# Mutations in an antibody Fv against a bacterial glutaredoxin

A tryptophan, the only one in this bacterial glutaredoxin, sat in a loop of the binding site between an aspartate and a proline. Nearby helices added basic, acidic and nonpolar side chains.

Target sequence: MTDDSQARIAQLVKENEVLLFMKGTPLFPQCGFSSKAISILDHLGVDYGTVDVLQDQGIRQGIKQFSDWPTIPQLYVKGEFVGGSDIMMEMYEAGELHTLFAKGAAA

Starting Fv: VH: EVQLVESGAEVKKPGSSVKVSCKASGYTFTDGFIHWVRQAPGQGLEWMGGIDAEFDYAYYAQKFQGRVTITADESTSTAYMELSSLRSEDTAVYYCARSEEDNFVRLDVWGQGTTVTVSS VL: QSALTQPASVSGSLGQSVTISCTGTSSDPRRYGSFSWYQQHPGKAPNLMIYETTRASGVSNRFSGSKSGNTASLTISGLQAEDEADYYCSSRDRNGPIVFGGGTKLTVL

Here is the predicted structure of the unmutated complex.
């Protein structure tokens, strides 16, 4: 399993307009940062997919390489890396995250 | 009790390399990151890079890309930082520090610091 | 040039309060996330005081942190002689996941 994680991640972010790589699932998040990210997305009412990195160590390592960003969670919108839970909260409070999703909603 | 113990002071000539070690104890080494932060005399703190010990994957500050190599040895719970092509401006105290994977801004345990002096 | 700007020095009298600011130089809110604060006494390693708004274990409630936009603030109330030290903020940065401010020397008068 060498670089197929990068191709898998590229396909996942392409196929999902809003995608969150997280620890756990939306019903059972496995860390507070993943839980915070889910709470923000749920409050905004957007449709989103998730990938539980605890179930796939290839993806867990690969996503850090893909974004060149060392931490989980990671939010992608229309294939672009947006940030983790702290950046999501900052953008949410500034109204920037809502604006980003409105652009995506036009599709 | 979580501890980070660094290797001893080094005196180096310009153009050479230095390799500083950071031995961790009191926690599962692969559960976190080891970061390297330096401080030149009378100057501030400067993050150089870090390593995800679980995957042996290093991250570097842009300034140091190409001159610094950070590695980890799980079997000895030890991280290493090697800085090449040393200059007098690299004279500093080099600290290692730990964070958890998910709480990157929380450098909660620090080594004692390793003084590296670069002089001719 | 640090991406996080702090005043070079601040001072206050015993028993007073001081606030140390830390401002990101980029206007992009996606550049900076959580902030943390470190105290460093001469000859010692830095010591974590605040991460986000939470005090690290053992840190006096005289220390508090806050954030507004790209500016984090460390407030120290009831200044004591032992508070005289250098203070550094740090945050996440997309160009290198951690950045430190330039540091602020606190003098207690």
């Amino acid at each position: 399993m060498t670089d197929d994680s990068q191709a898998r991640i590229a396909q996942l972010v392409k196929e999902n307009e809003v995608l969150l790589f997280m620890k756990g699932t939306p019903l059972f998040p496995q860390c507070g940062f993943s839980s915070k990210a889910i709470s923000i997305l749920d409050h905004l009412g957007v449709d989103y997919g998730t990938v539980d990195v605890l179930q796939d160590q290839g993806i867990r390592q690969g996503i850090k390489q893909f974004s060149d960003w060392p931490t989980i969670p990671q939010l992608y919108v229309k294939g672009e890396f947006v940030g983790g839970s702290d950046i999501m909260m900052e953008m949410y409070e500034a109204g920037e995250l809502h604006t980003l999703f409105a652009k995506g909603a036009a599709a | 009790e979580v501890q980070l113990v660094e290797s001893g002071a080094e005196v180096k000539k310009p153009g050479s390399s230095v390799k500083v070690s950071c031995k961790a104890s009191g926690y599962t080494f692969t559960d976190g990151f080891i970061h390297w932060v330096r401080q030149a005399p009378g100057q501030g703190l400067e993050w150089m890079g870090g390593i995800d010990a679980e995957f042996d994957y290093a991250y570097y500050a842009q300034k140091f890309q190409g001159r610094v190599t950070i590695t980890a040895d799980e079997s000895t719970s030890t991280a290493y930082m090697e800085l090449s092509s040393l200059r007098s401006e690299d004279t500093a105290v080099y600290y290692c520090a730990r964070s958890e994977e998910d709480n990157f801004v929380r450098l909660d345990v620090w080594g004692q610091g390793t003084t590296v002096t670069v002089s001719s | 040039q640090s991406a996080l700007t702090q005043p070079a020095s601040v001072s206050g009298s015993l028993g007073q309060s001081v606030t140390i600011s830390c401002t990101g130089t980029s206007s992009d809110p996606r550049r900076y996330g959580s902030f943390s604060w470190y105290q460093q006494h001469p000859g010692k390693a830095p010591n974590l005081m605040i991460y986000e708004t939470t005090r690290a274990s053992g840190v006096s409630n005289r220390f508090s942190g806050s954030k507004s936009g790209n500016t984090a603030s460390l407030t120290i109330s009831g200044l004591q002689a032992e508070d005289e030290a250098d203070y550094y903020c740090s945050s996440r940065d997309r160009n290198g996941p951690i950045v430190f401010g330039g540091g602020t020397k606190l003098t207690v008068l």

Structures were modelled, and computation rather than measurement decided whether each mutation strengthened binding, weakened it or left it alone. Residues are numbered sequentially along each chain, not by an antibody scheme.

## 1. Heavy F55N

Predicted binding was weaker with heavy F55N, in CDR-H2, than for the starting design. The phenylalanine had rested against target Arg60 and Gln61, whereas the asparagine could not be placed reliably. A small amide probably could not replace the ring's broad contact with those long side chains.

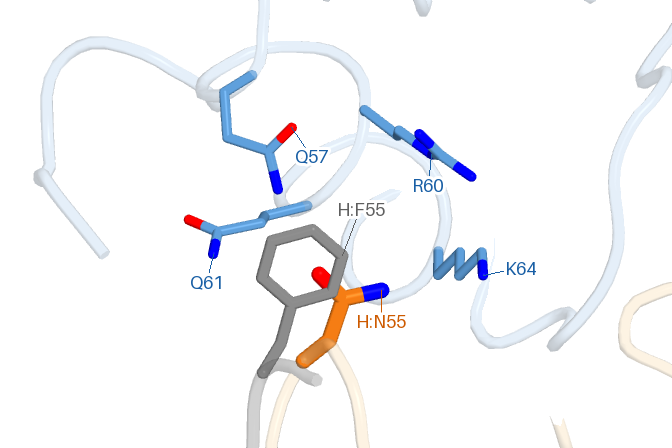
Heavy F55N near target Gln57, Arg60, Gln61 and Lys64, with the old side chain gray, the new one orange and target residues blue. Here and below, any dashes link polar atoms that lie close in one sampled model; some don't hold up in repeat predictions, and the text doesn't count them.

## 2. Heavy E101D

Heavy E101D, in CDR-H3, was computed to be highly unfavorable. The glutamate had formed salt bridges with target Lys23, Arg60 and Lys64, and the aspartate's position was uncertain. Aspartate keeps the charge but is one methylene shorter, suggesting that reach mattered in this basic patch.

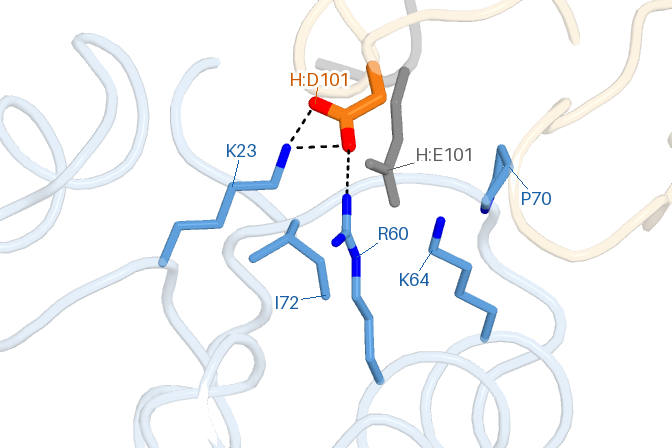
Heavy E101D with target Lys23, Arg60, Lys64, Pro70 and Ile72.

## 3. Heavy Y57I

The design with heavy Y57I was predicted to bind better and became the best so far. Like the tyrosine, the CDR-H2 isoleucine lay against target Gln65. New hydrogen bonds joined heavy Glu54 to target Gln57 and heavy Tyr59 to the backbone of target Lys64, so the smaller side chain may have let its neighbors settle closer.

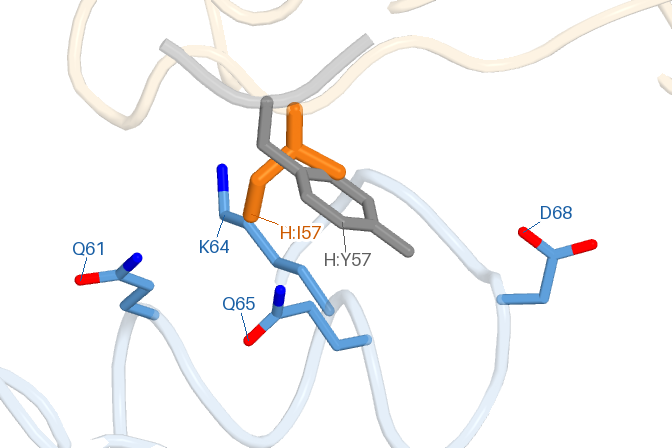
Heavy Y57I beside target Gln61, Lys64, Gln65 and Asp68.

## 4. Heavy F55W

Adding heavy F55W to the new best design made predicted binding much weaker. Here the phenylalanine had touched target Gln57, Arg60, Gln61 and Lys64, but no dependable arrangement emerged for tryptophan. Its larger ring system may not have fitted against this helix.

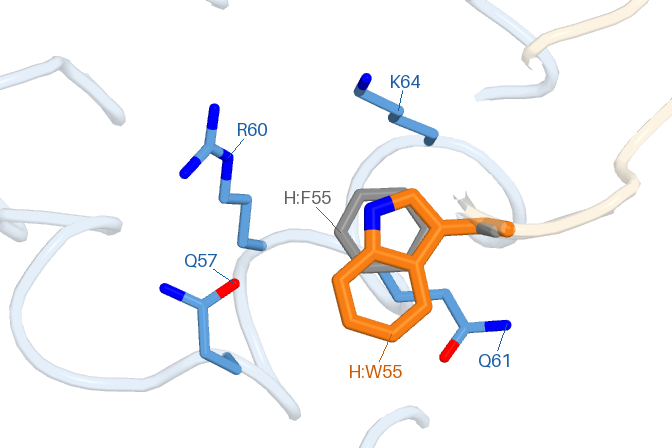
Heavy F55W with target Gln57, Arg60, Gln61 and Lys64.

## 5. Heavy D52T

With heavy D52T, in CDR-H2, the Fv was predicted to bind far worse. The aspartate had made a salt bridge with target Lys64. The model left the threonine's placement in doubt, but a neutral side chain cannot form that ion pair, which likely contributed to the loss.

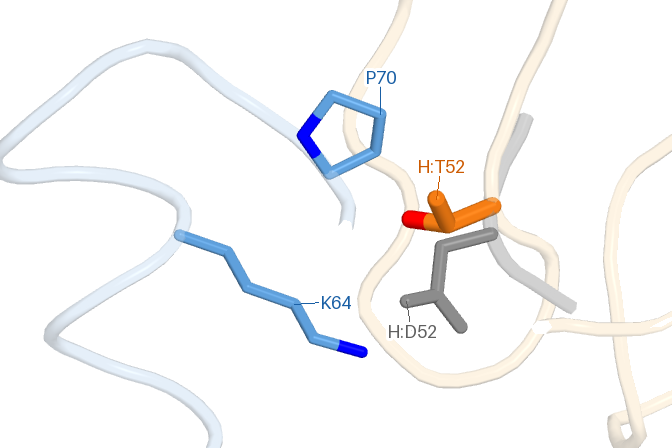
Heavy D52T near target Lys64 and Pro70.

## 6. Heavy F55D

Heavy F55D was computed to be unfavorable. The aspartate kept contact with target Gln61 and formed a salt bridge with Lys64, but gave up the ring's packing on Gln57 and Arg60. The hydrogen bonds gained in design 3 also disappeared, as did the contact of heavy Tyr59 with target Asp68. The new ion pair apparently could not repay these losses.

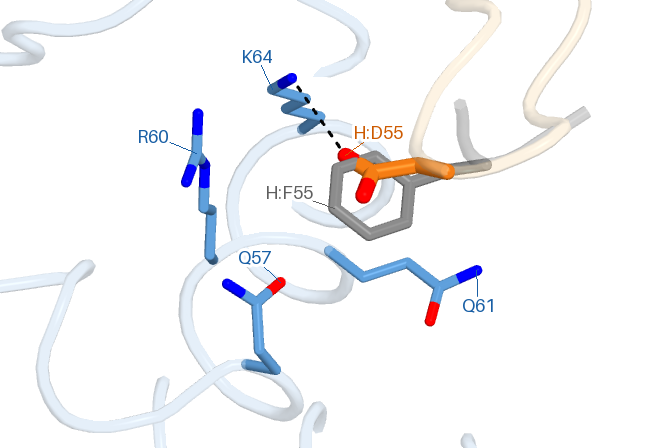
Heavy F55D alongside target Gln57, Arg60, Gln61 and Lys64.

## 7. Heavy Y59H

The CDR-H2 mutation heavy Y59H weakened predicted binding. Histidine still lay against target Asp68, Trp69 and Pro70, but hydrogen-bonded to Asp68 instead of the Lys64 backbone. Heavy Ile57 gained contact with target Gln61, and heavy Asp102 with target Ile72. Tyrosine's longer reach to the backbone may have been worth more than these additions.

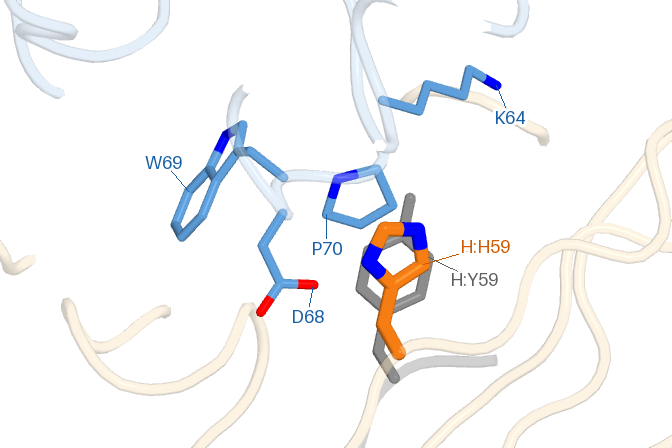
Heavy Y59H with target Lys64, Asp68, Trp69 and Pro70.

## 8. Light Y32F

Light Y32F, in CDR-L1, was computed to be favorable and was carried forward with heavy Y57I. Both rings only grazed target Ile87 and Glu90, so the contacts did not explain why removing the hydroxyl helped.

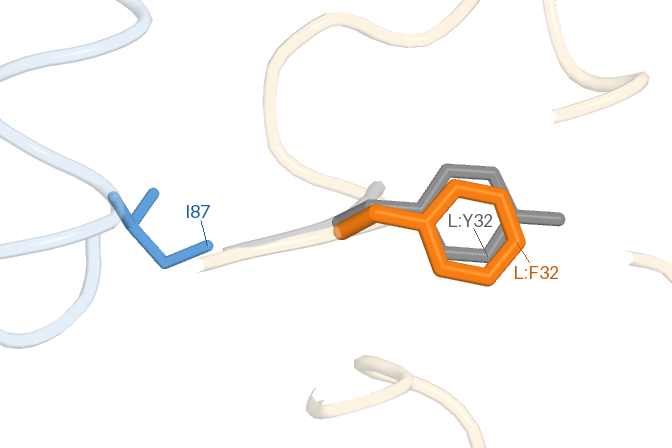
Light Y32F near target Ile87.

## 9. Heavy F55G

Predicted binding fell sharply with heavy F55G. Packing against target Arg60, Gln61 and Lys64 shrank to a faint touch on Gln61. Hydrogen bonds from heavy Tyr59 to the target Lys64 backbone and from light Arg92 to target Thr71 were lost, although light Arg92 and Arg94 now met target Ile87. Glycine probably left a gap and may have loosened the loop.

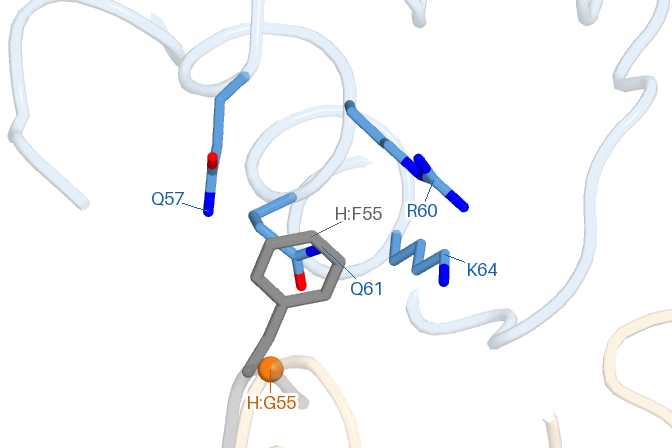
Heavy F55G with target Gln57, Arg60, Gln61 and Lys64.

## 10. Heavy F33A

Heavy F33A, in CDR-H1, left predicted binding about the same and was not kept. The ring had leaned on target Pro70, while alanine made no lasting contact. Heavy Ile57 gained packing on target Lys64 and heavy Asp102 on target Ile72, and light Asp28 came near the like-charged target Glu96. The ring seemed dispensable, perhaps because other residues also covered Pro70.

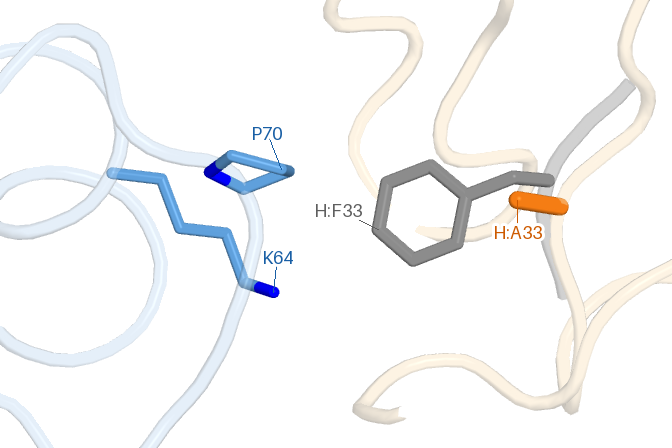
Heavy F33A beside target Lys64 and Pro70.

## 11. Heavy F55I

The heavy F55I design was predicted to bind much worse than the best so far. Phenylalanine had covered target Arg60, Gln61 and Lys64, and the isoleucine could not be positioned with confidence. Hydrophobicity alone seemed insufficient, possibly because a branched side chain lacks a flat face.

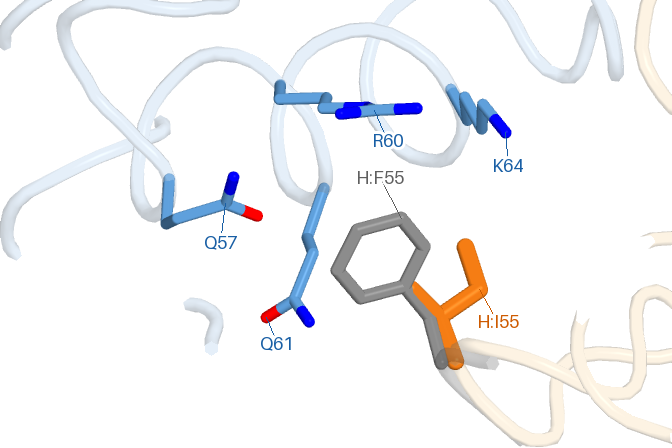
Heavy F55I near target Gln57, Arg60, Gln61 and Lys64.

## 12. Heavy F55Q

Heavy F55Q was computed to be strongly unfavorable. The model gave no trustworthy picture of what replaced the ring's contacts with target Arg60, Gln61 and Lys64. A flexible, polar glutamine was presumably a poor substitute for a rigid packing surface.

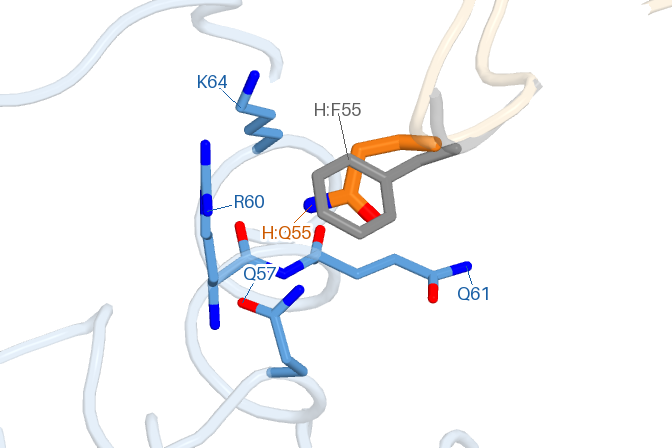
Heavy F55Q, laid onto the earlier design's pose, with target Gln57, Arg60, Gln61 and Lys64.

## 13. Light P97R

Predicted binding was far stronger with light P97R, which joined heavy Y57I and light Y32F in the best design so far. The CDR-L3 proline had touched target Pro70 in the starting design but by now had no consistent partner. Arginine formed a salt bridge with target Asp68 and a hydrogen bond to its backbone, while light Arg31 gained packing on target Met91. The benefit likely came from a long, positive side chain engaging the acidic loop residue.

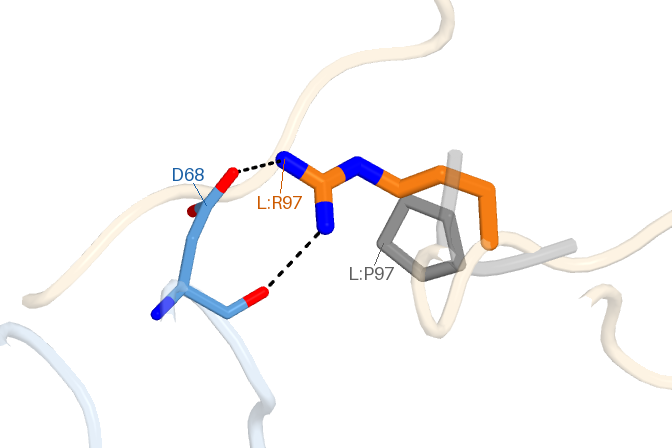
Light P97R with target Asp68.

## 14. Light D93M

Light D93M, in CDR-L3, was computed to be roughly neutral and was not adopted. Aspartate and methionine each just brushed target Trp69. Light Arg31 lost its packing on target Met91 and its salt bridge with target Glu96, which suggested that those contacts contributed little.

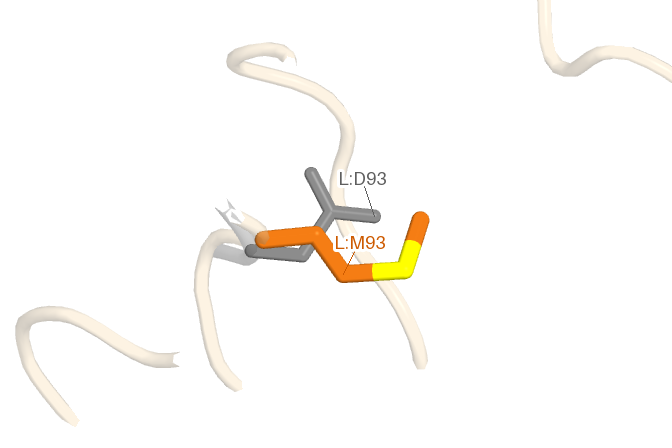
Light D93M, with no target residue close enough to be drawn.

## 15. Light R97S

With light R97S, the design was predicted to bind worse, so arginine stayed. Serine held no stable contact, forfeiting both the salt bridge and the backbone hydrogen bond to target Asp68. Packing of heavy Asp102 on target Cys31 and light Arg31 on target Met91 also went. Salt bridges appeared elsewhere (heavy Glu101 to target Lys64, light Arg31 to target Glu90, light Glu52 to target Lys36) but apparently did not compensate.

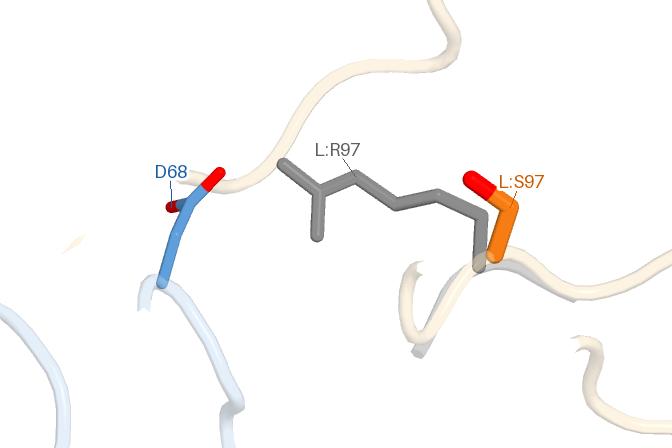
Light R97S beside target Asp68.

## 16. Heavy F55N

Heavy F55N, now made alongside the three retained mutations, again gave weaker predicted binding. Asparagine touched target Gln61 and made a backbone hydrogen bond with it, but lacked the ring's packing on Arg60 and Lys64. That loss seemed to outweigh both the hydrogen bond and a salt bridge gained between heavy Glu101 and target Lys64.

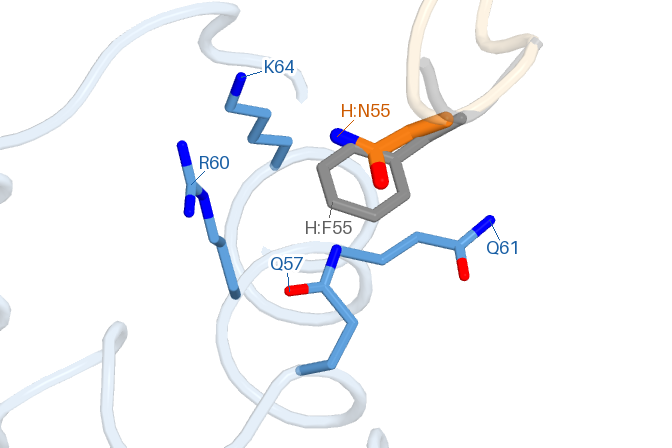
Heavy F55N with target Gln57, Arg60, Gln61 and Lys64.

## 17. Heavy D102A

The CDR-H3 mutation heavy D102A was computed to be unfavorable. Aspartate had paired with the charge of target Lys23 and packed against target Lys23, Cys31 and Phe33, whereas alanine kept only the Phe33 contact. Heavy Glu101 gained a salt bridge with target Lys64, and light Arg31 lost contact with target Met91. Both the charge and the size of the aspartate may have mattered.

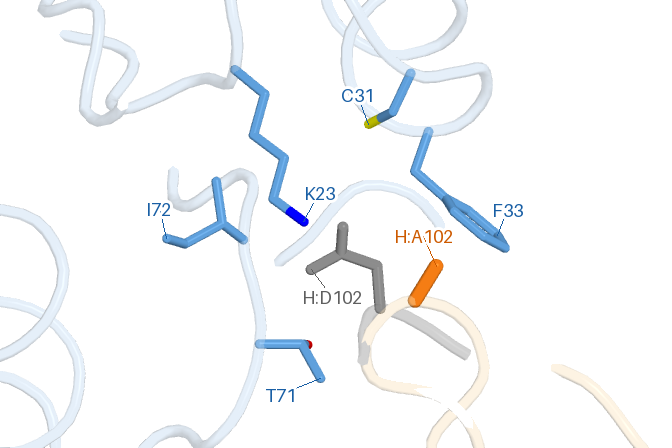
Heavy D102A among target Lys23, Cys31, Phe33, Thr71 and Ile72.

## The best design and what the target wants

Design 13, carrying heavy Y57I and light Y32F/P97R, was the best overall. It was predicted to bind far better than the start, and its interface was modelled with confidence.

Final Fv: VH: EVQLVESGAEVKKPGSSVKVSCKASGYTFTDGFIHWVRQAPGQGLEWMGGIDAEFDIAYYAQKFQGRVTITADESTSTAYMELSSLRSEDTAVYYCARSEEDNFVRLDVWGQGTTVTVSS VL: QSALTQPASVSGSLGQSVTISCTGTSSDPRRFGSFSWYQQHPGKAPNLMIYETTRASGVSNRFSGSKSGNTASLTISGLQAEDEADYYCSSRDRNGRIVFGGGTKLTVL

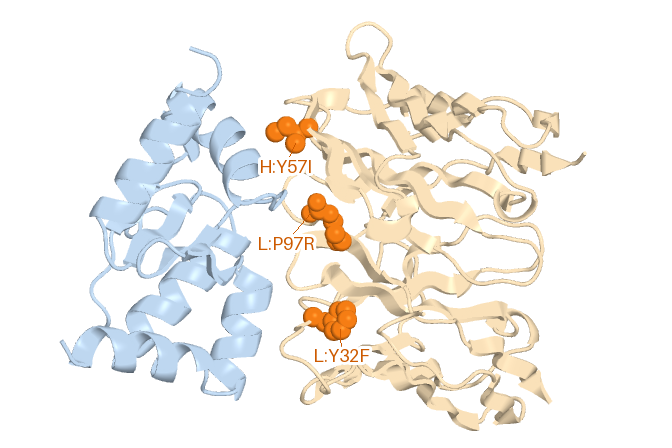
The whole final complex, with the target pale blue, the binder pale orange and side chains that differ from the start as orange spheres.

The predictions favored acidic heavy-chain residues facing the target's basic patch: heavy Asp52 at target Lys64, heavy Glu101 at target Lys23 and Arg60, and heavy Asp102 at target Lys23. Along the helix, they favored phenylalanine at heavy 55 over every replacement tried, and isoleucine over tyrosine at heavy 57. At the target's tryptophan loop, they preferred tyrosine at heavy 59 and an arginine at light 97 that reached target Asp68. Phenylalanine was preferred at light 32 for no evident structural reason. Heavy Glu54, Asn103 and Phe104 and light Arg31, Lys67 and Arg92 also lined the modelled interface but were never varied.

Heavy 33 and light 93 each tolerated the one substitution tried. The predictions argued against neutralizing heavy Asp52 or Asp102, shortening heavy Glu101, replacing light Arg97 with a small neutral residue, or trading the ring of heavy Phe55 for a bulkier, smaller, branched or polar side chain.